# Mutating a minibinder against a DUF86 domain-containing protein

The target was a DUF86 domain-containing protein from Burkholderiaceae.

Target sequence: MSKDTLRLTAYLEHIVEAIQRIERYSEDMDKSMFEASELVQDAIIRNIEVVGEAANNILKRYPDFAAAHSGLPWGKAYGTRNALAHGYYQIDLDIVWNTVTNILPSLRNDIQALLDGMGDNDKPAA

Starting binder sequence: PNYMVLFIAINFLLIALIAAIKGREAGLKMLDEQYEFYKEKFKDDPEMQKEIDELYEEAKKMILQ

A model of the two together, with the target as the first chain:
């Protein structure tokens, strides 16, 4: 297993672990319960940022893996990340909930299948 | 708006990763669905509309490569 493969695997595992934390935090919740808990909201949003940073590193550092040459313009988004400005418009909790329910499960499943193929079988036989 | 832009950028980036793993058609379908969702959520915010459009075009380029 190459050094590059080990590092890619670590990023992929970080994504899965962060999504699994999100799933635990939102377990047994519906959208209404999620909207009522600022603690759960903050925990989920923080882990979505962890997932995003790992994904950005994969796409930037492993162009053969993703056929991508650069990440999105993170500098534009990070310039004022510590501003608490979204309070005046509400962080769109619909958007956060949509991420948790419609994007992350697919991503986790796809990454887990990829990790399973990388760890025990360097190529599928059929 | 900058934190919101970050969050949308993260979601489009995740979709680009899904496209790299599962295929372009699946990624583009999900990208378009999320794009329309964001455009509706920020329909009264012209600055966010512009930011969402820019992020969408970048994510689309990443997927189509």
């Amino acid at each position: 297993m190459s050094k590059d493969t080990l590092r890619l695997t670590a990023y992929l595992e970080h994504i899965v672990e962060a999504i699994q934390r999100i799933e635990r935090y939102s377990e047994d919740m519906d959208k209404s319960m999620f909207e009522a808990s600022e603690l759960v909201q903050d925990a989920i949003i923080r882990n979505i940022e962890v997932v995003g940073e790992a994904a950005n590193n994969i796409l930037k550092r492993y162009p053969d893996f993703a056929a991508a040459h650069s990440g999105l313009p993170w500098g534009k988004a990070y310039g004022t990340r510590n501003a608490l400005a979204h309070g005046y418009y509400q962080i769109d909790l619909d958007i956060v909930w949509n991420t948790v329910t419609n994007i992350l499960p697919s991503l986790r499943n796809d990454i887990q299948a990829l990790l399973d193929g990388m760890g025990d079988n360097d190529k599928p036989a059929a | 708006p900058n934190y919101m832009v970050l969050f949308i950028a993260i979601n489009f980036l995740l979709i680009a990763l899904i496209a790299a793993i599962k295929g372009r058609e699946a990624g583009l379908k999900m990208l378009d669905e999320q794009y329309e969702f964001y455009k509706e959520k920020f329909k009264d915010d012209p600055e966010m509309q512009k930011e969402i459009d820019e992020l969408y075009e970048e994510a689309k380029k990443m997927i189509l490569q």

All structures and binding effects described here were computed, and experiments would be needed to confirm them.

## Tyrosine 3 to threonine

In the binder's first helix, Tyr3 lay against target Ile45, Glu49 and Ile91 and hydrogen-bonded to Glu49. Mutating it to threonine left predicted binding about the same, and the starting design remained the baseline. Thr3 reached only Ile91, which suggested that neither the ring nor its hydrogen bond was essential.

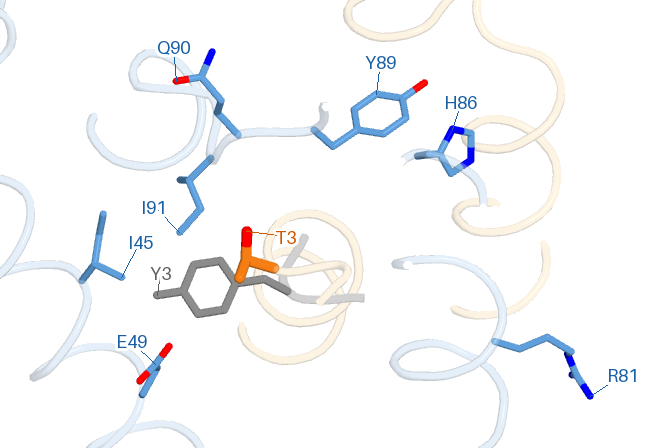
Tyrosine 3 to threonine, with the old side chain in gray, the new one in orange, and target residues including Ile45, Glu49 and Ile91 in blue. The close-ups each come from a single predicted structure, whose polar contacts are dashed; the discussion ignores those that don't recur across predictions.

## Leucine 17 to tyrosine and phenylalanine 37 to tyrosine

Binder Leu17, in the first helix, touched target Ala55, Phe65 and Leu107, while Phe37, in the second, touched target Asp94, Ile95 and Asn98. With tyrosine at both positions, the variant was a far poorer predicted binder and was dropped. It could not be placed reliably on the target. A bulky, hydroxyl-bearing ring may have suited Leu17's nonpolar surroundings badly, but neither mutation was tested alone.

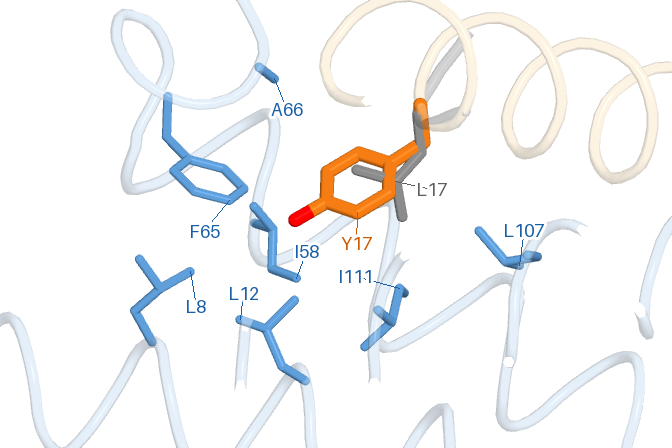
Leucine 17 to tyrosine, with target Ile58, Phe65 and Leu107.

## Phenylalanine 37 to aspartate

Aspartate replaced the binder's Phe37, whose ring rested on target Asp94, Ile95 and Asn98. This variant underperformed the baseline by a wide margin in silico and was discarded. Asp37 made no lasting contact with the target. Losing the ring's packing was a likely cause, perhaps compounded by bringing a negative charge near Asp94.

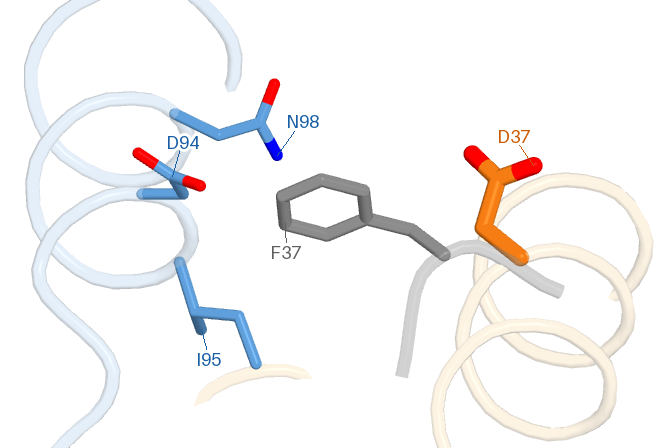
Phenylalanine 37 to aspartate, with target Asp94, Ile95 and Asn98.

## Isoleucine 15 to glutamine

The binder's first-helix Ile15, which touched target Ile103, became glutamine. The result was a much poorer predicted binder, so isoleucine stayed. Gln15 only grazed Ile103, and other contacts shifted, with binder Leu17 losing target Ala55. A polar amide may have unsettled the local hydrophobic packing, though the contacts did not explain so large a drop.

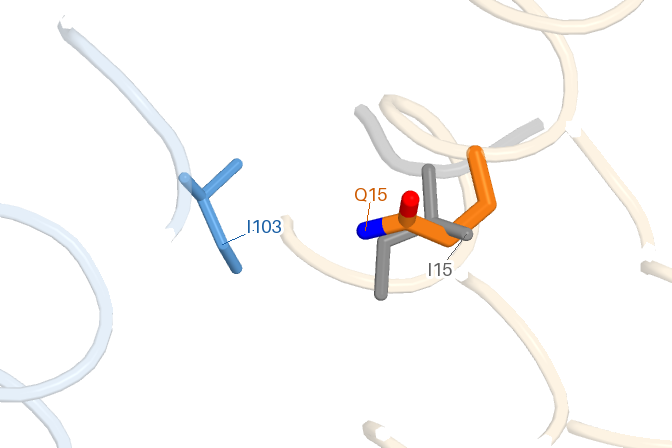
Isoleucine 15 to glutamine, with target Ile103.

## Proline 1 to phenylalanine and glutamine 34 to tryptophan

Pro1, at the binder's N-terminus, had no persistent target contact, whereas second-helix Gln34 hydrogen-bonded to target Asn98 and leaned on Ile103. With phenylalanine and tryptophan in their respective places, the variant severely underperformed in silico and was set aside. No dependable bound arrangement emerged. Tryptophan could have crowded the interface and broken the hydrogen bond, but its effect could not be separated from that of Phe1.

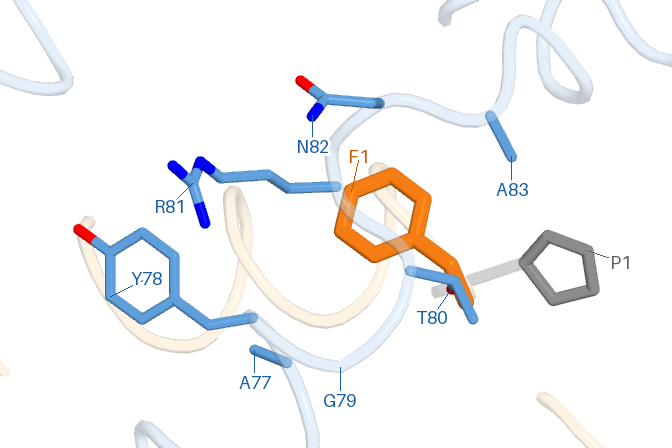
Proline 1 to phenylalanine, overlaid on the baseline's pose, with target residues Ala77 through Ala83.

## Leucine 55 to phenylalanine

In the binder's third helix, Leu55 sat against target Pro73. Phenylalanine here performed on a par with the baseline in silico and was not adopted. The ring also met Pro73, while first-helix contacts were both gained and lost. With no new partner, the larger side chain apparently offered little.

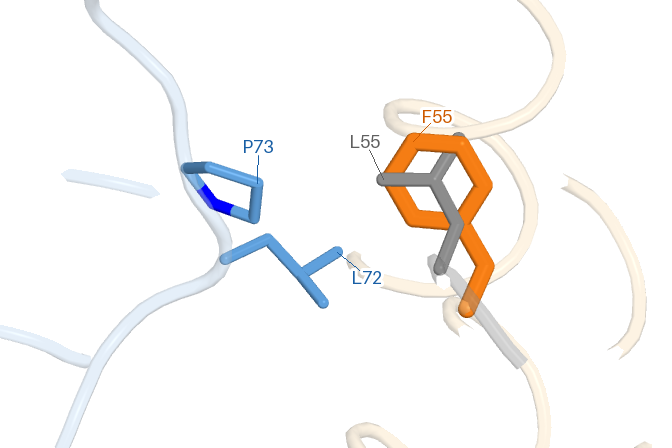
Leucine 55 to phenylalanine, with target Leu72 and Pro73.

## Methionine 62 to tyrosine

Further along the third helix, binder Met62 contacted target Leu59, Gly71 and Leu72. Mutation to tyrosine gave a better predicted binder, which became the baseline. Tyr62 kept Leu59 and exchanged the other partners for Ala68 and His69. A rigid ring may have covered this patch more effectively than flexible methionine, with less freedom to lose on binding.

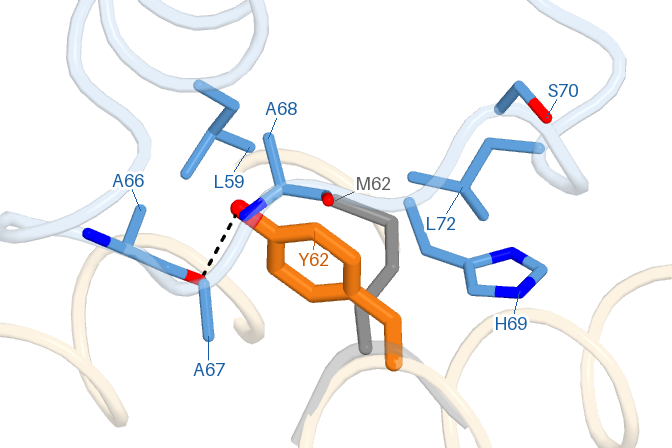
Methionine 62 to tyrosine, with target Leu59, Ala68, His69 and Leu72.

## Phenylalanine 7 to valine and isoleucine 21 to tyrosine

Binder Phe7 nestled among target Ile48, Ile91, Ile95 and Val96, and Ile21, toward the other end of the first helix, met target Phe65 and Asp110. Changing them to valine and tyrosine, respectively, produced a far poorer predicted binder, and neither was kept. Its position on the target was uncertain. Valine was plausibly too short to fill the ring's hydrophobic site, although Tyr21 may also have contributed.

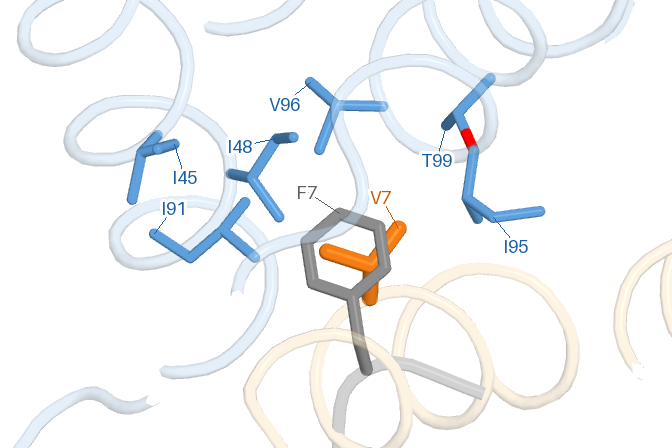
Phenylalanine 7 to valine, with target Ile48, Ile91, Ile95 and Val96.

## Tyrosine 3 to arginine and methionine 4 to glutamine

In the baseline, binder Tyr3 touched target Ile45, Leu84 and Ile91 and hydrogen-bonded to Glu49. Its neighbor Met4 lay on target Ile91, Asp92 and Ile95. The variant carrying Arg3 and Gln4 outperformed in silico, and both joined Tyr62 in the baseline.

Arg3 merely brushed target Tyr88 and Ile91, while Gln4 retained Ile91 and hydrogen-bonded to the backbone of Asp92. Glutamine is about as long as methionine but can pair with exposed backbone groups. That may have helped, although the gain could be assigned only to the pair.

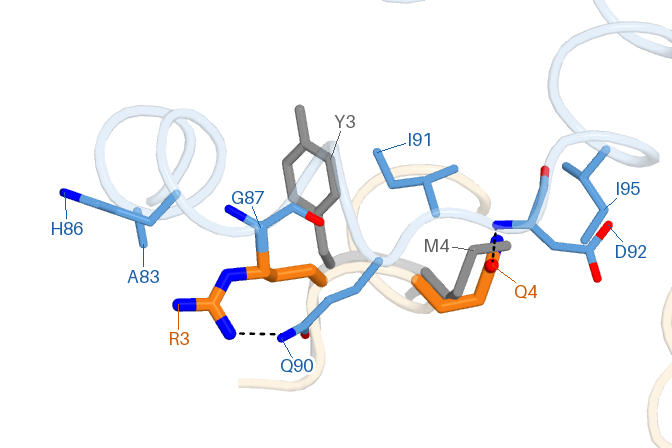
Tyrosine 3 to arginine and methionine 4 to glutamine, with target Gln90, Ile91, Asp92 and Ile95.

## Isoleucine 10 to leucine and lysine 22 to methionine

On the binder's first helix, Ile10 touched target Tyr78, and Lys22 formed a salt bridge with target Asp110. Substituting leucine and methionine, respectively, made a poorer predicted binder, so the baseline stood. Leu10 contacted target Ile48 and Gly52 instead. Met22 still touched Asp110 but could not pair with its charge, a plausible cost, though not an isolated one.

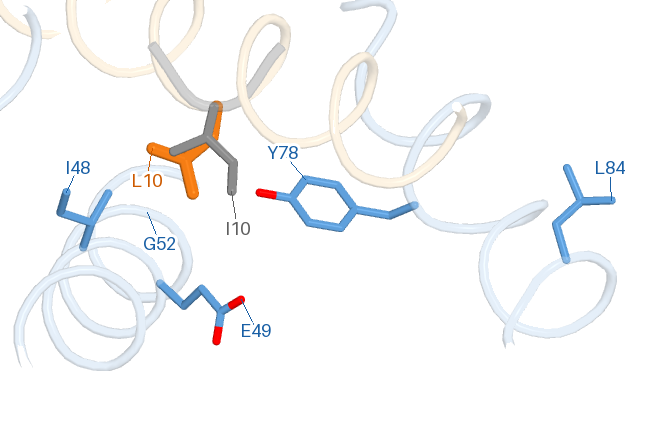
Isoleucine 10 to leucine, with target Ile48, Gly52 and Tyr78.

## Asparagine 11 to glutamine and lysine 22 to glutamate

Binder Asn11, midway along the first helix, hydrogen-bonded to target Thr99 and fitted against Thr99 and Ile103. It became glutamine, while Lys22, the partner of target Asp110, became glutamate. The combination underperformed in silico and was not retained. Gln11 preserved the hydrogen bond, but Glu22 put a negative charge beside Asp110. Repulsion was a likely contributor, though the longer amide may also have mattered.

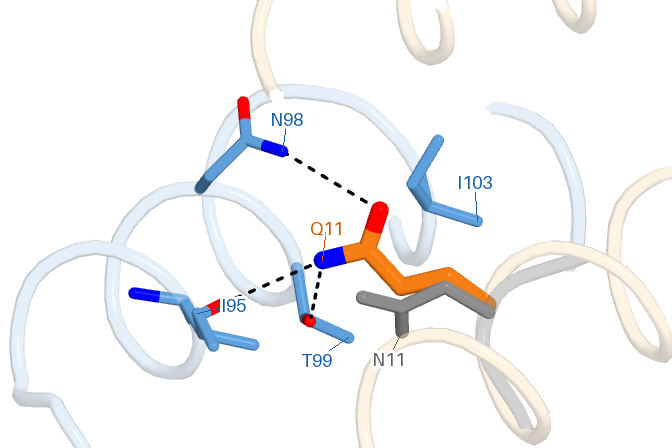
Asparagine 11 to glutamine, with target Thr99 and Ile103.

## Isoleucine 10 to arginine

Arginine replaced binder Ile10, which rested on target Tyr78. Predicted binding was essentially unchanged, and isoleucine stayed. Arg10 lay along target Ile48, Glu49 and Gly52 and hydrogen-bonded to Tyr78. The cost of drawing a charged group out of water may have offset these contacts. This tolerance also hinted that the earlier Leu10 variant had suffered mainly from losing Lys22.

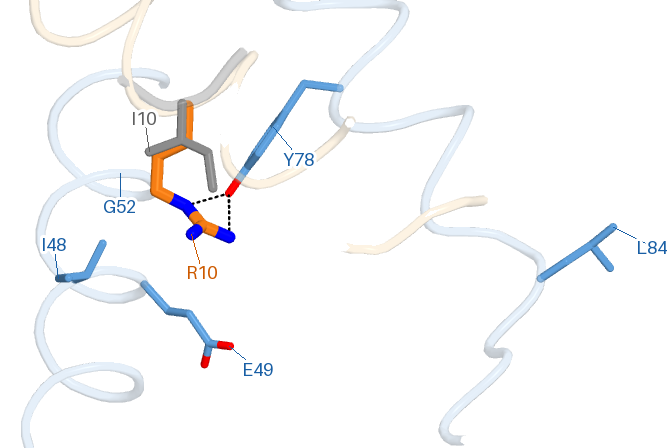
Isoleucine 10 to arginine, with target Ile48, Glu49, Gly52 and Tyr78.

## Phenylalanine 7 to valine and tyrosine 38 to methionine

Binder Phe7, surrounded by target Ile48, Ile91, Ile95, Val96 and Thr99, became valine, and second-helix Tyr38, against target Ile95, became methionine. This was a poorer predicted binder and went no further. Met38 maintained the Ile95 contact, but Val7 reached only Ile91, and binder Asn11 lost its packing against target Thr99 and Ile103. Both Val7 variants thus pointed to an underfilled site, although neither isolated the mutation.

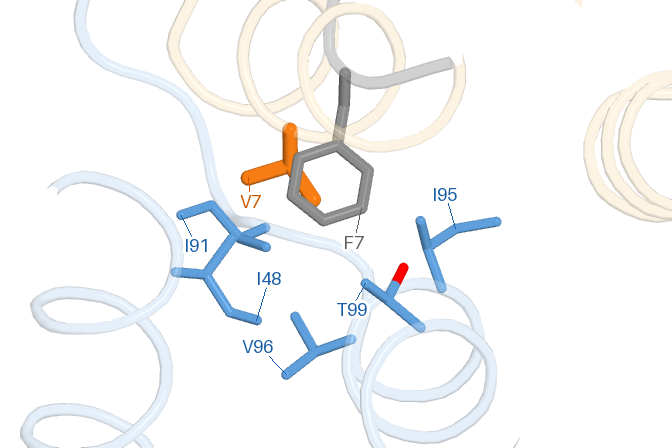
Phenylalanine 7 to valine, with target Ile48, Ile91, Ile95, Val96 and Thr99.

## Leucine 14 to phenylalanine

Leu14, in the binder's first helix, sat among target Val51, Ile103 and Leu107. Enlarged to phenylalanine, it gave a variant that underperformed in silico, so leucine was kept. Phe14 held the same partners and added target Ile48, Gly52, Thr99 and Leu104. The extra contacts may have reflected crowding in a space that leucine already filled well.

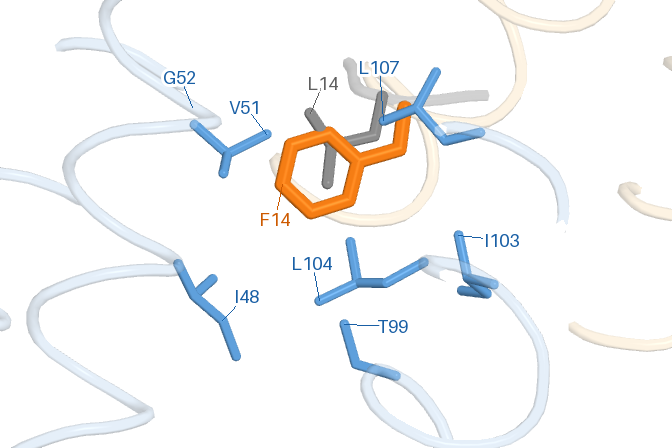
Leucine 14 to phenylalanine, with target Ile48, Val51, Ile103 and Leu107.

## Isoleucine 18 to phenylalanine

A helical turn further on, binder Ile18 touched target Leu107. The phenylalanine variant roughly matched the baseline in silico and was not carried forward. Its ring also reached target Ser106 and Asp110, while binder Phe12 lost target Trp74 and binder Leu14 lost target Ile103. The polar newcomers probably offered a nonpolar ring little, or the gains and losses cancelled.

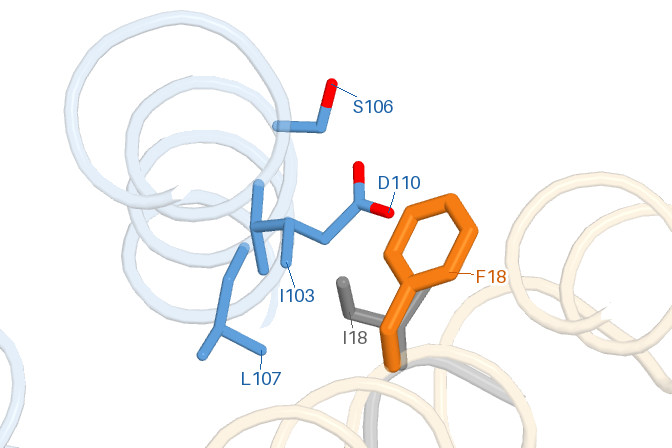
Isoleucine 18 to phenylalanine, with target Ser106, Leu107 and Asp110.

## Arginine 3 to lysine and leucine 13 to isoleucine

Binder Arg3, in glancing contact with target Tyr88 and Ile91, became lysine. In the same helix, Leu13, against target Ala55, Asn56, Leu59 and Trp74, became isoleucine. Together the mutations outperformed the baseline in silico, and both were kept.

Lys3 hydrogen-bonded to the backbone of target Asn82 and Ala83. Ile13 gave up only Leu59, and binder Leu55 gained contact with target Trp74. Backbone carbonyls are good partners for lysine's ammonium group, but adjusted packing around Trp74 could also have explained the gain.

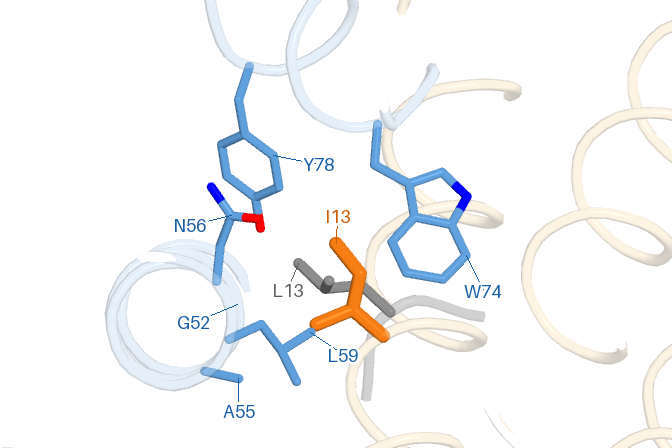
Leucine 13 to isoleucine, with target Ala55, Asn56, Leu59 and Trp74.

## The resulting design

The best design combined tyrosine 3 to lysine, methionine 4 to glutamine, leucine 13 to isoleucine and methionine 62 to tyrosine. It was a far better predicted binder than the start, with a confidently modelled interface.

Final binder sequence: PNKQVLFIAINFILIALIAAIKGREAGLKMLDEQYEFYKEKFKDDPEMQKEIDELYEEAKKYILQ

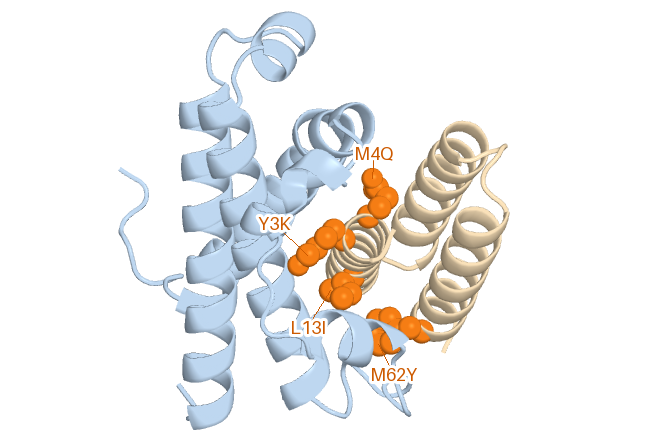
The whole final complex, with the target in pale blue, the binder in pale orange and side chains that differ from the start as orange spheres.

## What this target wanted from a binder

The predictions favored a largely hydrophobic first helix. Binder Phe7 filled the site around target Ile48 and Val96, while aliphatic side chains at binder positions 13, 14 and 17 covered target Val51, Ala55, Trp74 and Leu107. On the other helices, the preferred binder residues included the aromatic Phe37, over target Ile95, and Tyr62, over target Leu59 and Ala68.

Around this core, the favored design placed binder Lys3 and Gln4 against target backbone, and kept the hydrogen-bonding amides of Asn11 and Gln34 and the positive charge of Lys22 beside target Asp110. Evidence for these polar residues came from paired mutations.

Binder positions 10, 18 and 55 accepted larger side chains without predicted benefit. The predictions argued against aspartate at 37, glutamine at 15 and phenylalanine at 14 and, less directly, against shrinking Phe7, removing Lys22's positive charge, or adding bulky rings at 17, 21 or 34.